A minibinder against an iron-containing alcohol dehydrogenase from Catenibacterium

The starting design is a 63-residue minibinder whose four helices all lie against a mostly helical surface of the target, an iron-containing alcohol dehydrogenase from Catenibacterium. All structures and binding outcomes here are computed, not measured.

Target sequence, possibly a single domain of the enzyme: MKTNGLALAIITPKWMTYLLNKDETVAGDFARFGLNVMGIQDQGNDQDNAKAGIEALQNFIKDELLLPTTLSEMNITDEKFDELKVKACYGQDSLPRAYRPLSQEDCLNIYKMCL

Starting design: QDVEDEFIDRIIEVIEKSDSPNSKRPKEVLKSFGNDKEKFKKEFKKYYRVSGGIKAFYDIINI

In silico complex, binder last:
């Protein structure tokens, strides 16, 4: 696995979790990911299906792909997070064309979840 | 992009080869697509869309 694929493996479940907690309108999309990609058992509502789908993805990454799920496992610290949150937003307050807008603070919070 | 394709291709490879319980349900999903890997990958990408801002995270890993 190349380094960039490793980054996606670590950040994606936390990005999904963060958005789900912040903005319930993503729950339908994440529920469909859980059902249609991860094959979770239907829990009867979008919120629970979304959570189950995210958990299934993270467990698959950890237990089947045998990849790190945290930055700490790679001995990476929060040293550059303040720089990266600015870079992630291209120097602006937020990303205007994201799936959902993310502020620099949002990006920082997501990075912290990856520790 | 190439990184997302490589990641998803690795996931599909493991789904096909693993007999573990964690691969059982994704195997059923892949079979429901007729084992069409490109169809499965397209469905995965609907939900794995990472904003351009998260790409800066790659620099953390490359340090």
């Amino acid at each position: 696995m190349k380094t960039n694929g490793l980054a996606l493996a670590i950040i994606t479940p936390k990005w999904m979790t963060y958005l789900l907690n912040k903005d319930e309108t993503v729950a339908g999309d994440f529920a469909r990911f859980g059902l249609n990609v991860m094959g979770i058992q239907d829990q009867g509502n979008d919120q629970d299906n979304a959570k189950a789908g995210i958990e299934a993805l993270q467990n698959f990454i950890k237990d089947e792909l045998l990849l790190p799920t945290t930055l700490s496992e790679m001995n990476i610290t929060d040293e550059k997070f303040d720089e990266l949150k600015v870079k992630a937003c291209y120097g602006q307050d937020s990303l205007p064309r994201a799936y959902r807008p993310l502020s620099q603070e949002d990006c920082l919070n997501i990075y912290k979840m990856c520790l | 992009q190439d990184v997302e394709d490589e990641f998803i291709d690795r996931i599909i490879e493991v789904i096909e080869k693993s007999d573990s319980p964690n691969s059982k349900r994704p195997k059923e999903v892949l079979k429901s697509f007729g084992n069409d890997k490109e169809k499965f990958k397209k469905e995965f990408k609907k939900y794995y869309r990472v904003s351009g801002g998260i790409k800066a995270f790659y620099d953390i890993i490359n340090i």

Binder helix 1 rests hydrophobic side chains on target Leu8, Phe60, Ile61 and Leu65. The following loop and the start of helix 2 gather around target Glu64. Helix 3 runs along target Asp29 to Val37, and helix 4 reaches target Ile11, Leu84 and Tyr111. Each trial mutates the parent sequence, meaning the best binder design so far, and is judged against it.

Trial 1 puts aspartate in place of Glu43, which in helix 3 hydrogen-bonds to target Asn36 and touches Val37. Predicted affinity after this mutation stands below that of the parent sequence, which is retained. The variant has no dependable bound structure, but the shorter side chain may struggle to reach target Asn36.

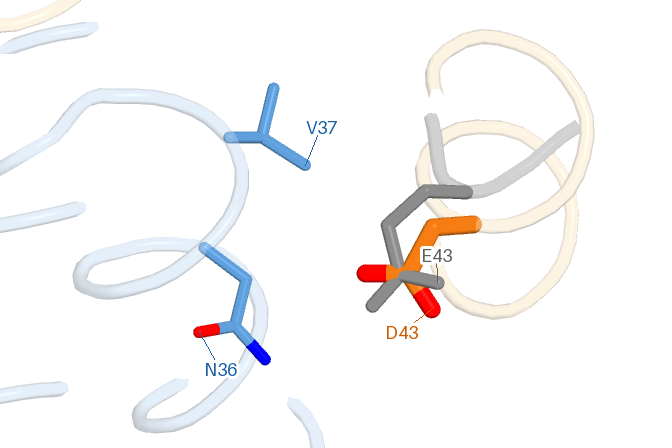
Aspartate in place of Glu43 near target Asn36 and Val37, with the old side chain gray, the new one orange and target residues blue. In every panel, a dashed line is a polar contact in that particular model; the description keeps to bonds found in a majority of the models.

Trial 2 puts tyrosine in place of Val29 in helix 2 and leucine in place of Phe44 in helix 3. Both old residues touch target Val37, and the phenylalanine also meets target Phe33. This form is predicted to grip the target less tightly and is dropped. Its placement is uncertain. Tyrosine may crowd the patch, or leucine may cover it less fully than a ring.

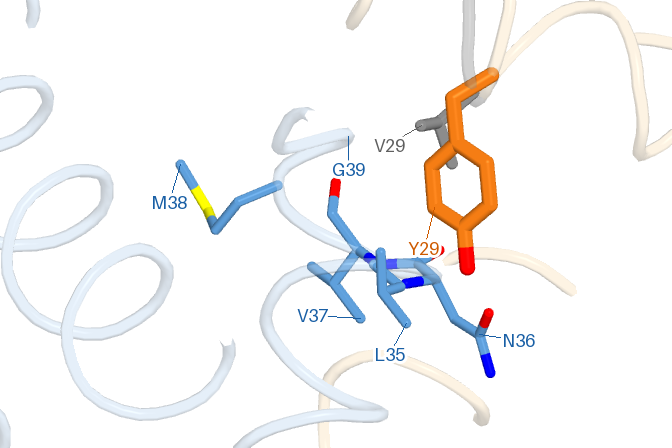
Tyrosine in place of Val29, overlaid on the parent's pose beside target Leu35 to Gly39.

Trial 3 puts aspartate in place of Ser23, a helix 2 residue hydrogen-bonded to target Glu64. Relative to the parent sequence, this makes a far poorer predicted binder, and it is discarded. No reliable complex emerges. A likely cause is that a hydrogen-bond donor gives way to a negative charge facing the target's carboxylate.

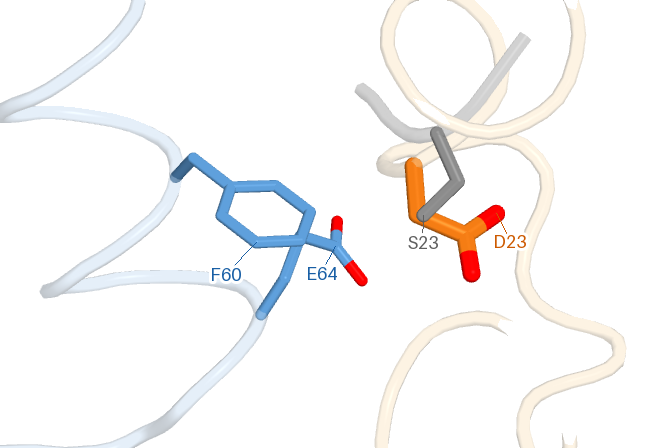
Aspartate in place of Ser23, with target Phe60 and Glu64.

Trial 4 puts alanine in place of Asn22, which also lies against target Glu64. For this variant the predicted strength of binding grows, and it becomes the parent sequence. Alanine keeps the contact, while binder Val29 leaves target Val37 and binder Tyr48 leaves target Leu8. The contacts do not explain the gain, though alanine may steady helix 2, since it favors helices more than asparagine does.

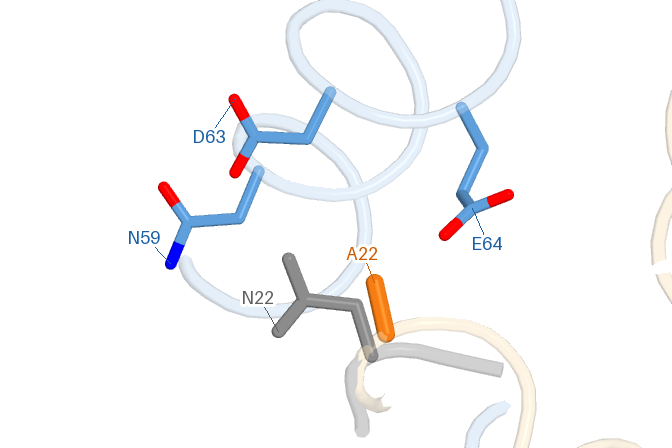
Alanine in place of Asn22, with target Asn59, Asp63 and Glu64.

Trial 5 puts histidine in place of Lys46, a helix 3 residue with no lasting target contact. With histidine introduced, the computed verdict for binding is severe impairment, so the parent sequence stays. The variant cannot be placed with confidence, and no lysine contact accounts for the loss.

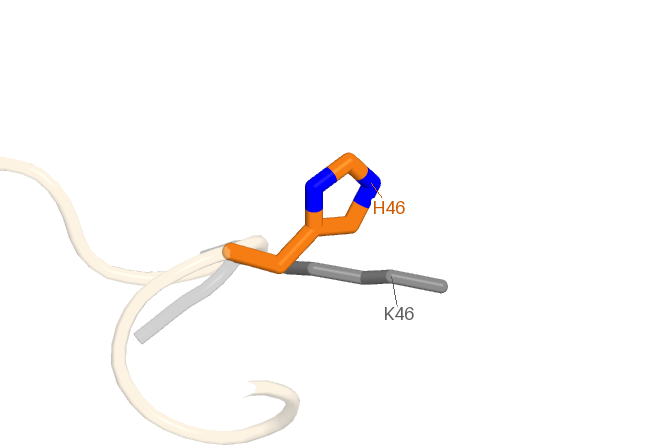
Histidine in place of Lys46, with no target residue near enough to draw.

Trial 6 puts arginine in place of Glu6 in helix 1 and lysine in place of Glu43. The first glutamate forms a salt bridge with target Lys2, and the second hydrogen-bonds to target Asn36. Reversing both charges greatly weakens predicted binding, and neither mutation is kept. The bound arrangement is unresolved. Repulsion from target Lys2 and Arg32 is plausible, but the two effects cannot be separated.

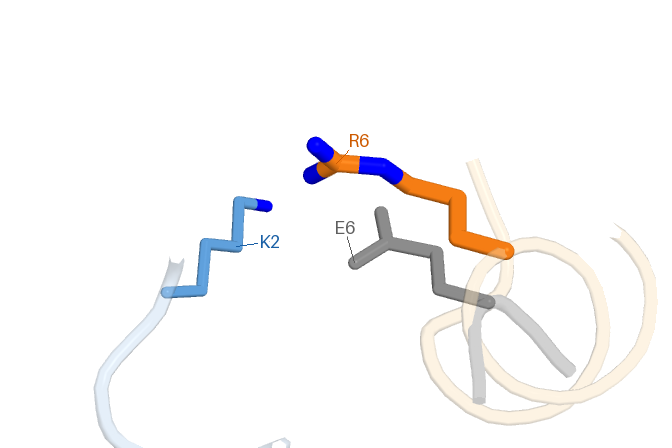
Arginine in place of Glu6, overlaid on the parent's pose beside target Lys2.

Trial 7 puts leucine in place of Ile54, which in helix 4 touches target Ile11, Trp15 and Leu102. Predicted affinity afterward stands about level with that of the parent sequence, which keeps isoleucine. Leucine meets the same residues, suggesting that this hydrophobic patch is indifferent to where the side chain branches.

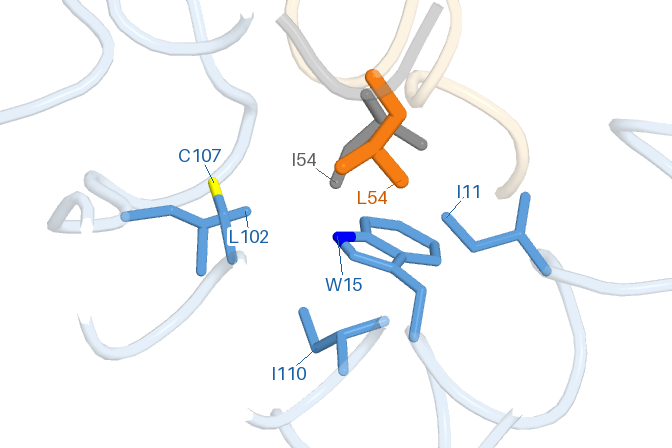
Leucine in place of Ile54, with target Ile11, Trp15 and Leu102.

Trial 8 puts asparagine in place of Ser23, histidine in place of Arg25, glutamine in place of Tyr47 and histidine in place of Tyr48. In helix 2, the serine now only grazes target Phe60 and Glu64, and the arginine touches target Gly39. In helix 3, Tyr47 lies on target Asp29, Arg32 and Phe33, while Tyr48 hydrogen-bonds to target Thr12. This form is expected to grip far less tightly and is set aside. It finds no convincing fit. Shrinking both tyrosines may strip packing from helix 3, although no single mutation can be blamed.

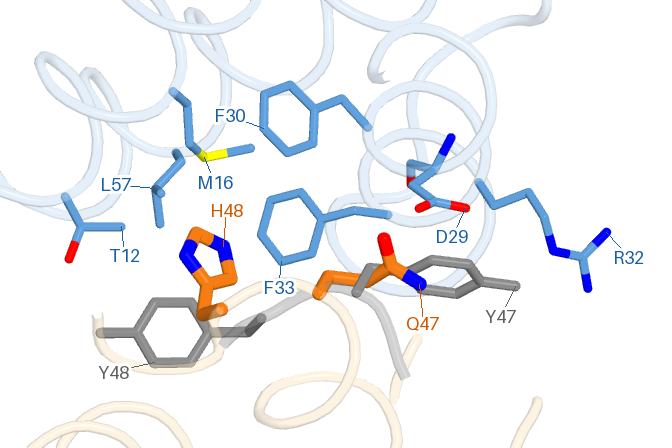
Glutamine in place of Tyr47 and histidine in place of Tyr48, with target Thr12, Asp29, Arg32 and Phe33.

Trial 9 changes two loops, with lysine in place of Ser18 and phenylalanine in place of Ser51. The first serine hydrogen-bonds to target Glu64, and the second touches target Ala98. Compared with the parent sequence, the pair makes a much poorer predicted binder and is dropped. Lysine forms a salt bridge with target Glu64 and phenylalanine reaches target Trp15, but contacts with target Lys2, Ile10 and Met38 disappear elsewhere. Accommodating the larger side chains may shift the rest of the binder.

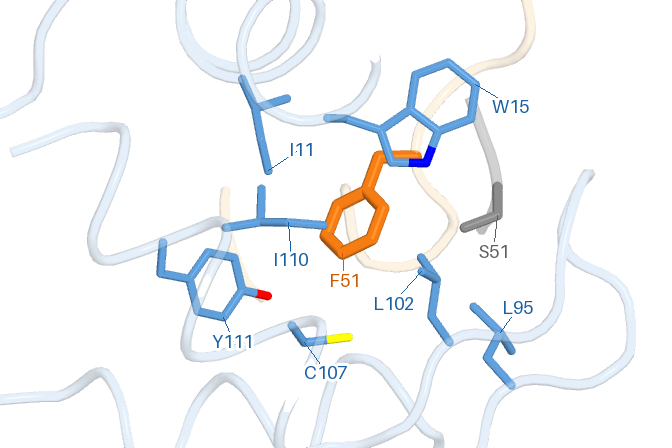
Phenylalanine in place of Ser51, with target Ile11, Trp15, Leu95 and Leu102.

Trial 10 puts tryptophan in place of Arg10, tyrosine in place of Glu43, methionine in place of Phe57 and tryptophan in place of Ile60. The arginine touches target Met1, and the glutamate bonds to target Asn36. In helix 4, the phenylalanine sits among target residues including Ile11 and Tyr111, and the isoleucine against target Leu71, Ile76, Phe81 and Leu84. For this variant the predicted strength of binding shrinks sharply, and the parent sequence stands.

Binder Trp10 meets target Leu65 and Leu67, Tyr43 keeps the bond to target Asn36, and Met57 lies by target Tyr111. Binder Trp60 contacts target Lys87 instead of the hydrophobic cluster, and that lysine loses its salt bridge to binder Asp59. Bulk at position 60 is one possible cause among the four mutations.

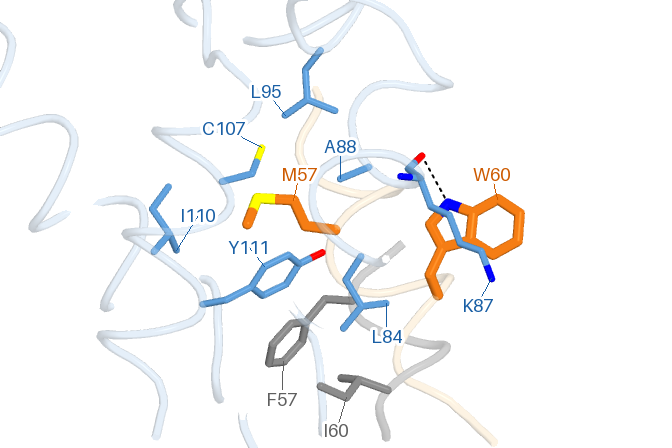
Methionine in place of Phe57 and tryptophan in place of Ile60, with target Leu84, Lys87, Cys107 and Tyr111.

Trial 11 puts histidine in place of Phe33 in binder helix 2, where the ring only brushes target Asn36. The computed verdict for binding is essentially no change, and phenylalanine stays. Histidine makes no persistent contact, so this position probably contributes little to the interface.

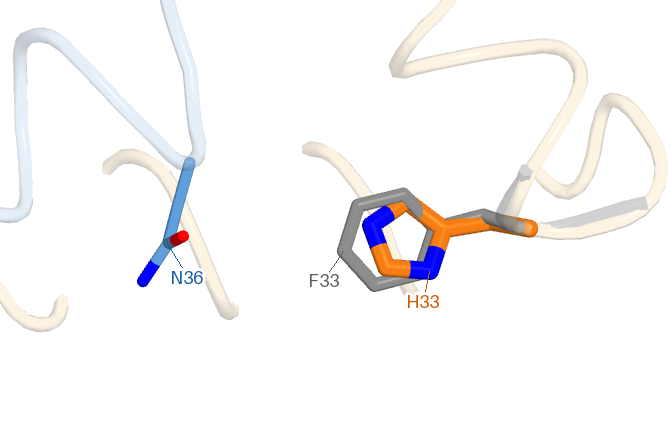
Histidine in place of binder Phe33, with target Asn36.

Trial 12 puts glycine in place of Phe7, lysine in place of Pro26, tryptophan in place of Tyr48 and glutamate in place of Asp59, one in each helix. The phenylalanine touches target Leu8, Ala9 and Ile61, and the proline target Met38. The tyrosine bonds to target Thr12, and the aspartate pairs with target Lys87. Together these mutations greatly weaken predicted binding and are discarded. The model settles on no clear complex. Glycine may leave a cavity and loosen helix 1, but its effect is not isolated.

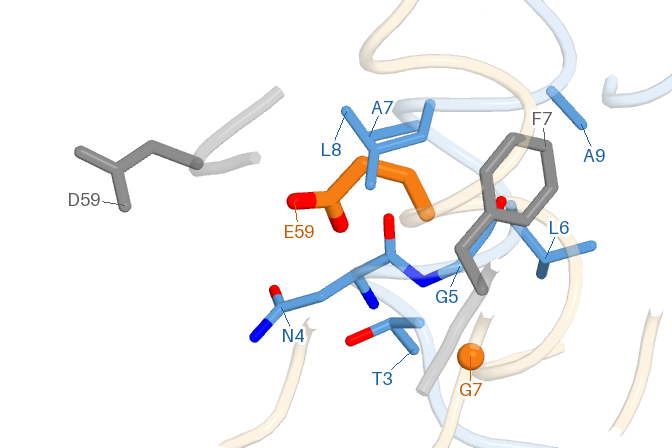
Glycine in place of Phe7 and glutamate in place of Asp59, overlaid on the parent's pose beside target Thr3 to Ala9.

Trial 13 puts valine in place of Phe44, which rests on target Phe33 and Val37. Predicted affinity after the mutation stands far below that of the parent sequence, so phenylalanine remains. No trustworthy structure results. Valine is probably too short to cover this hydrophobic patch, which would also fit the loss in trial 2, where leucine occupies the position.

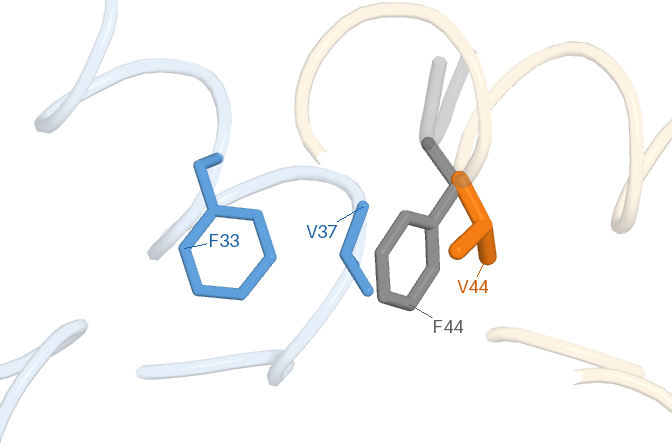
Valine in place of Phe44, with target Phe33 and Val37.

Trial 14 puts isoleucine in place of Tyr47, which lies on target Asp29, Arg32 and Phe33. The isoleucine form is predicted to grip the target more tightly and becomes the parent sequence. It keeps target Phe33 and exchanges the charged neighbors for target Met16 and Phe30, while binder Val29 and Glu43 regain target Val37. A nonpolar side chain seems to suit this patch better than tyrosine or the glutamine included in trial 8.

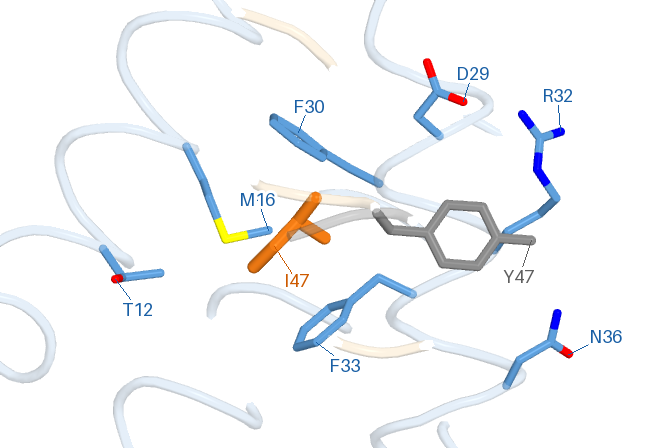
Isoleucine in place of Tyr47, with target Met16, Asp29, Phe30, Arg32 and Phe33.

Trial 15 puts alanine in place of Ser51 and methionine in place of Phe57. The serine now touches target Leu19 and bonds to the backbone of target Arg100. The phenylalanine meets target Ile11, Trp15, Leu102, Cys107, Ile110 and Tyr111. Relative to the parent sequence, the pair makes a better predicted binder, and both are carried forward.

Alanine rests against target Leu19 and Arg100. Methionine keeps target Cys107, Ile110 and Tyr111, with a hydrogen bond from its backbone to that tyrosine. Its flexibility may help helix 4 settle, but the credit belongs to the pair, and the same methionine does not rescue trial 10.

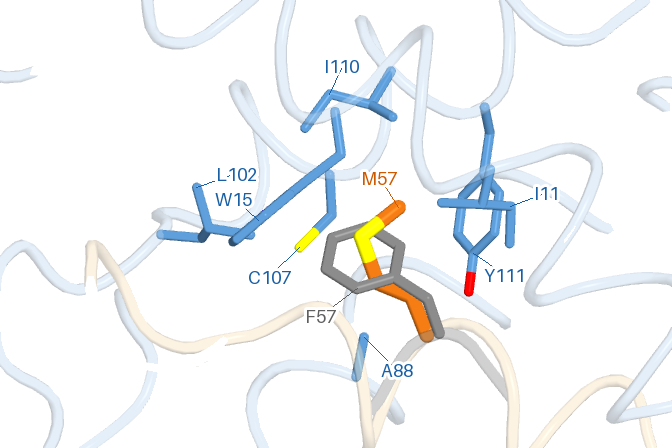
Methionine in place of Phe57, with target Trp15, Cys107, Ile110 and Tyr111.

Trial 16 puts alanine in place of Ser23, proline in place of Arg25, histidine in place of Lys46 and alanine in place of Tyr58. The serine bonds to target Glu64, and the arginine bonds to the backbone of target Gly39 and touches target Gln41. The lysine has no stable partner, and the tyrosine lies on target Ala7 and Leu8. For this variant the predicted strength of binding grows, and all four mutations enter the parent sequence.

Binder Ala23 skims target Phe60, Pro25 touches target Gly39, and Ala58 keeps the tyrosine's partners. Binder His46 hydrogen-bonds to target Asp29 and Arg32, and Glu43 gains a salt bridge to target Arg32. This polar network may contribute, but the same histidine alone is strongly unfavorable in trial 5, so any benefit presumably depends on other changes, perhaps the adjacent Ile47.

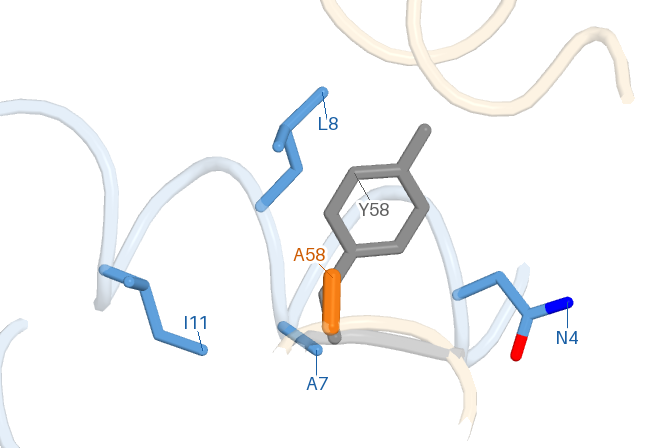
Alanine in place of Tyr58, with target Asn4, Ala7, Leu8 and Ile11.

Trial 17 puts tyrosine in place of Glu4, asparagine in place of Ser18, alanine in place of Gly52 and arginine in place of Ile54. The helix 1 glutamate touches target Leu8, the serine bonds to target Glu64, and the loop glycine's backbone bonds to target Trp15. The isoleucine meets target Leu8, Ile11, Thr12 and Trp15. With these introduced, the computed verdict is severe impairment of binding, and none is kept.

Tyrosine and asparagine retain the old partners, but alanine loses the bond to target Trp15. Arginine bonds to target Thr12 and leaves target Ile11. A charge in hydrophobic surroundings, or a loop strained without glycine, could explain the loss.

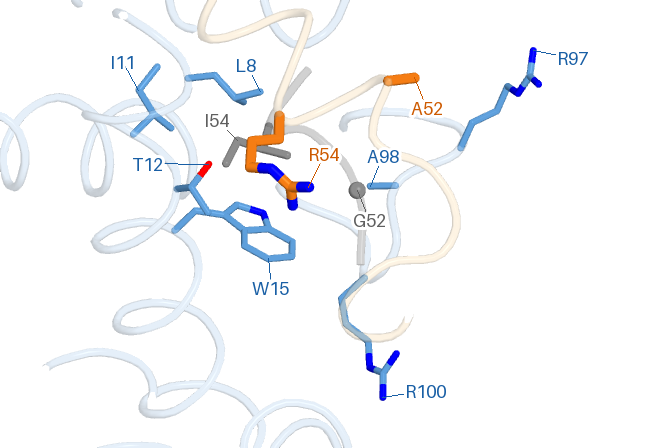
Arginine in place of Ile54 and alanine in place of Gly52, with target Ile11, Thr12, Trp15 and Arg97.

Trial 18 puts aspartate in place of Glu4, glutamate in place of Ala22, isoleucine in place of Phe40 and asparagine in place of Asp59. The old residues touch target Leu8, Glu64, Val37 and, faintly, Asn4, respectively. The set leaves predicted binding about as it is and is not adopted. Binder Asp4 and Ile40 make only glancing contact, Glu22 sits near the like charges of target Asp63 and Glu64, and Asn59 bonds to target Asn4. Small gains and losses may cancel.

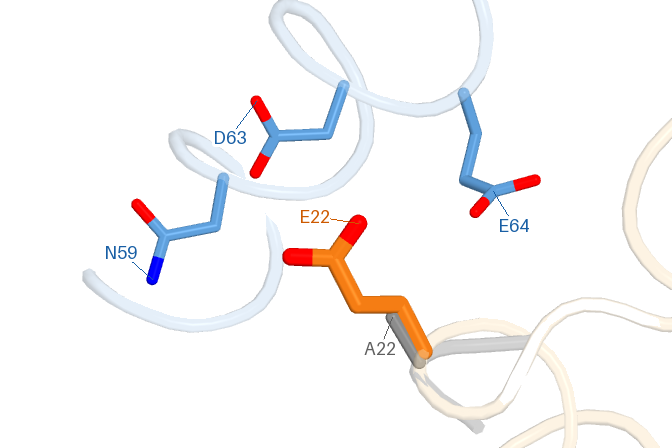
Glutamate in place of Ala22, with target Asn59, Asp63 and Glu64.

Trial 19 puts alanine in place of Ile54, which touches target Leu8, Ile11, Thr12 and Trp15. Predicted affinity stands roughly level with that of the parent sequence, which is retained. Alanine keeps only target Trp15, which binder Ile47 now also reaches. Taken with trial 7, this suggests that size matters little here among these nonpolar side chains.

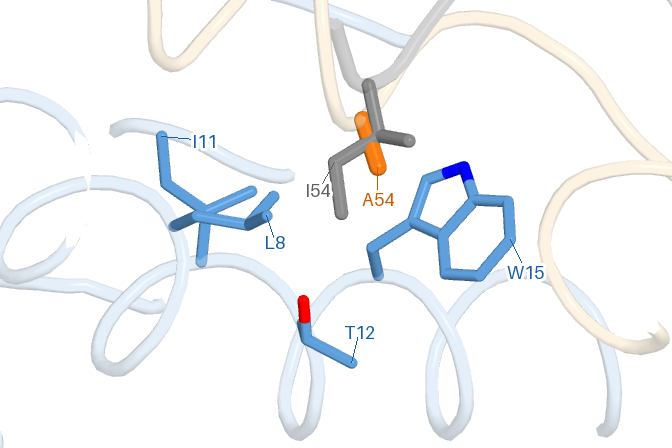
Alanine in place of Ile54, with target Leu8, Ile11, Thr12 and Trp15.

The best design overall comes from trial 16 and carries the new residues Ala22, Ala23, Pro25, His46, Ile47, Ala51, Met57 and Ala58. It is predicted to bind far better than the starting design, with a confidently modelled interface.

Final design: QDVEDEFIDRIIEVIEKSDSPAAKPPKEVLKSFGNDKEKFKKEFKHIYRVAGGIKAMADIINI

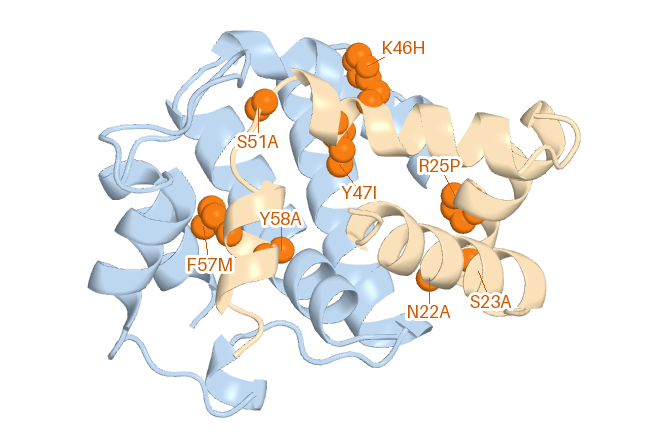
The final complex, with the target pale blue, the binder pale orange and side chains that differ from the start as orange spheres.

The predictions favor a binder that covers the target's hydrophobic patch around Met16, Phe30, Phe33 and Val37, using a large ring at binder position 44 and isoleucine at 47. Beside it, they favor glutamate at 43, long enough to reach target Asn36 and Arg32. Histidine at 46 joins this polar edge only in a suitable background. Binder Phe7, Ile11, Val14, Tyr48 and Ile60 supply further modelled packing, though none is tested alone.

Near target Glu64, the predictions favor small neutral residues, with alanine at binder position 22 and hydrogen bonds from Ser18 and Ser20. Methionine at 57 with alanine at 51 is favored as a pair, while position 54 accepts isoleucine, leucine or alanine. The clearest things to avoid are aspartate at 23 or 43 and a small side chain at 44. On the weaker evidence of combined mutations, the predictions also disfavor positive charges at 6, 43 and 54, glycine at 7, and bulky rings at 51 and 60.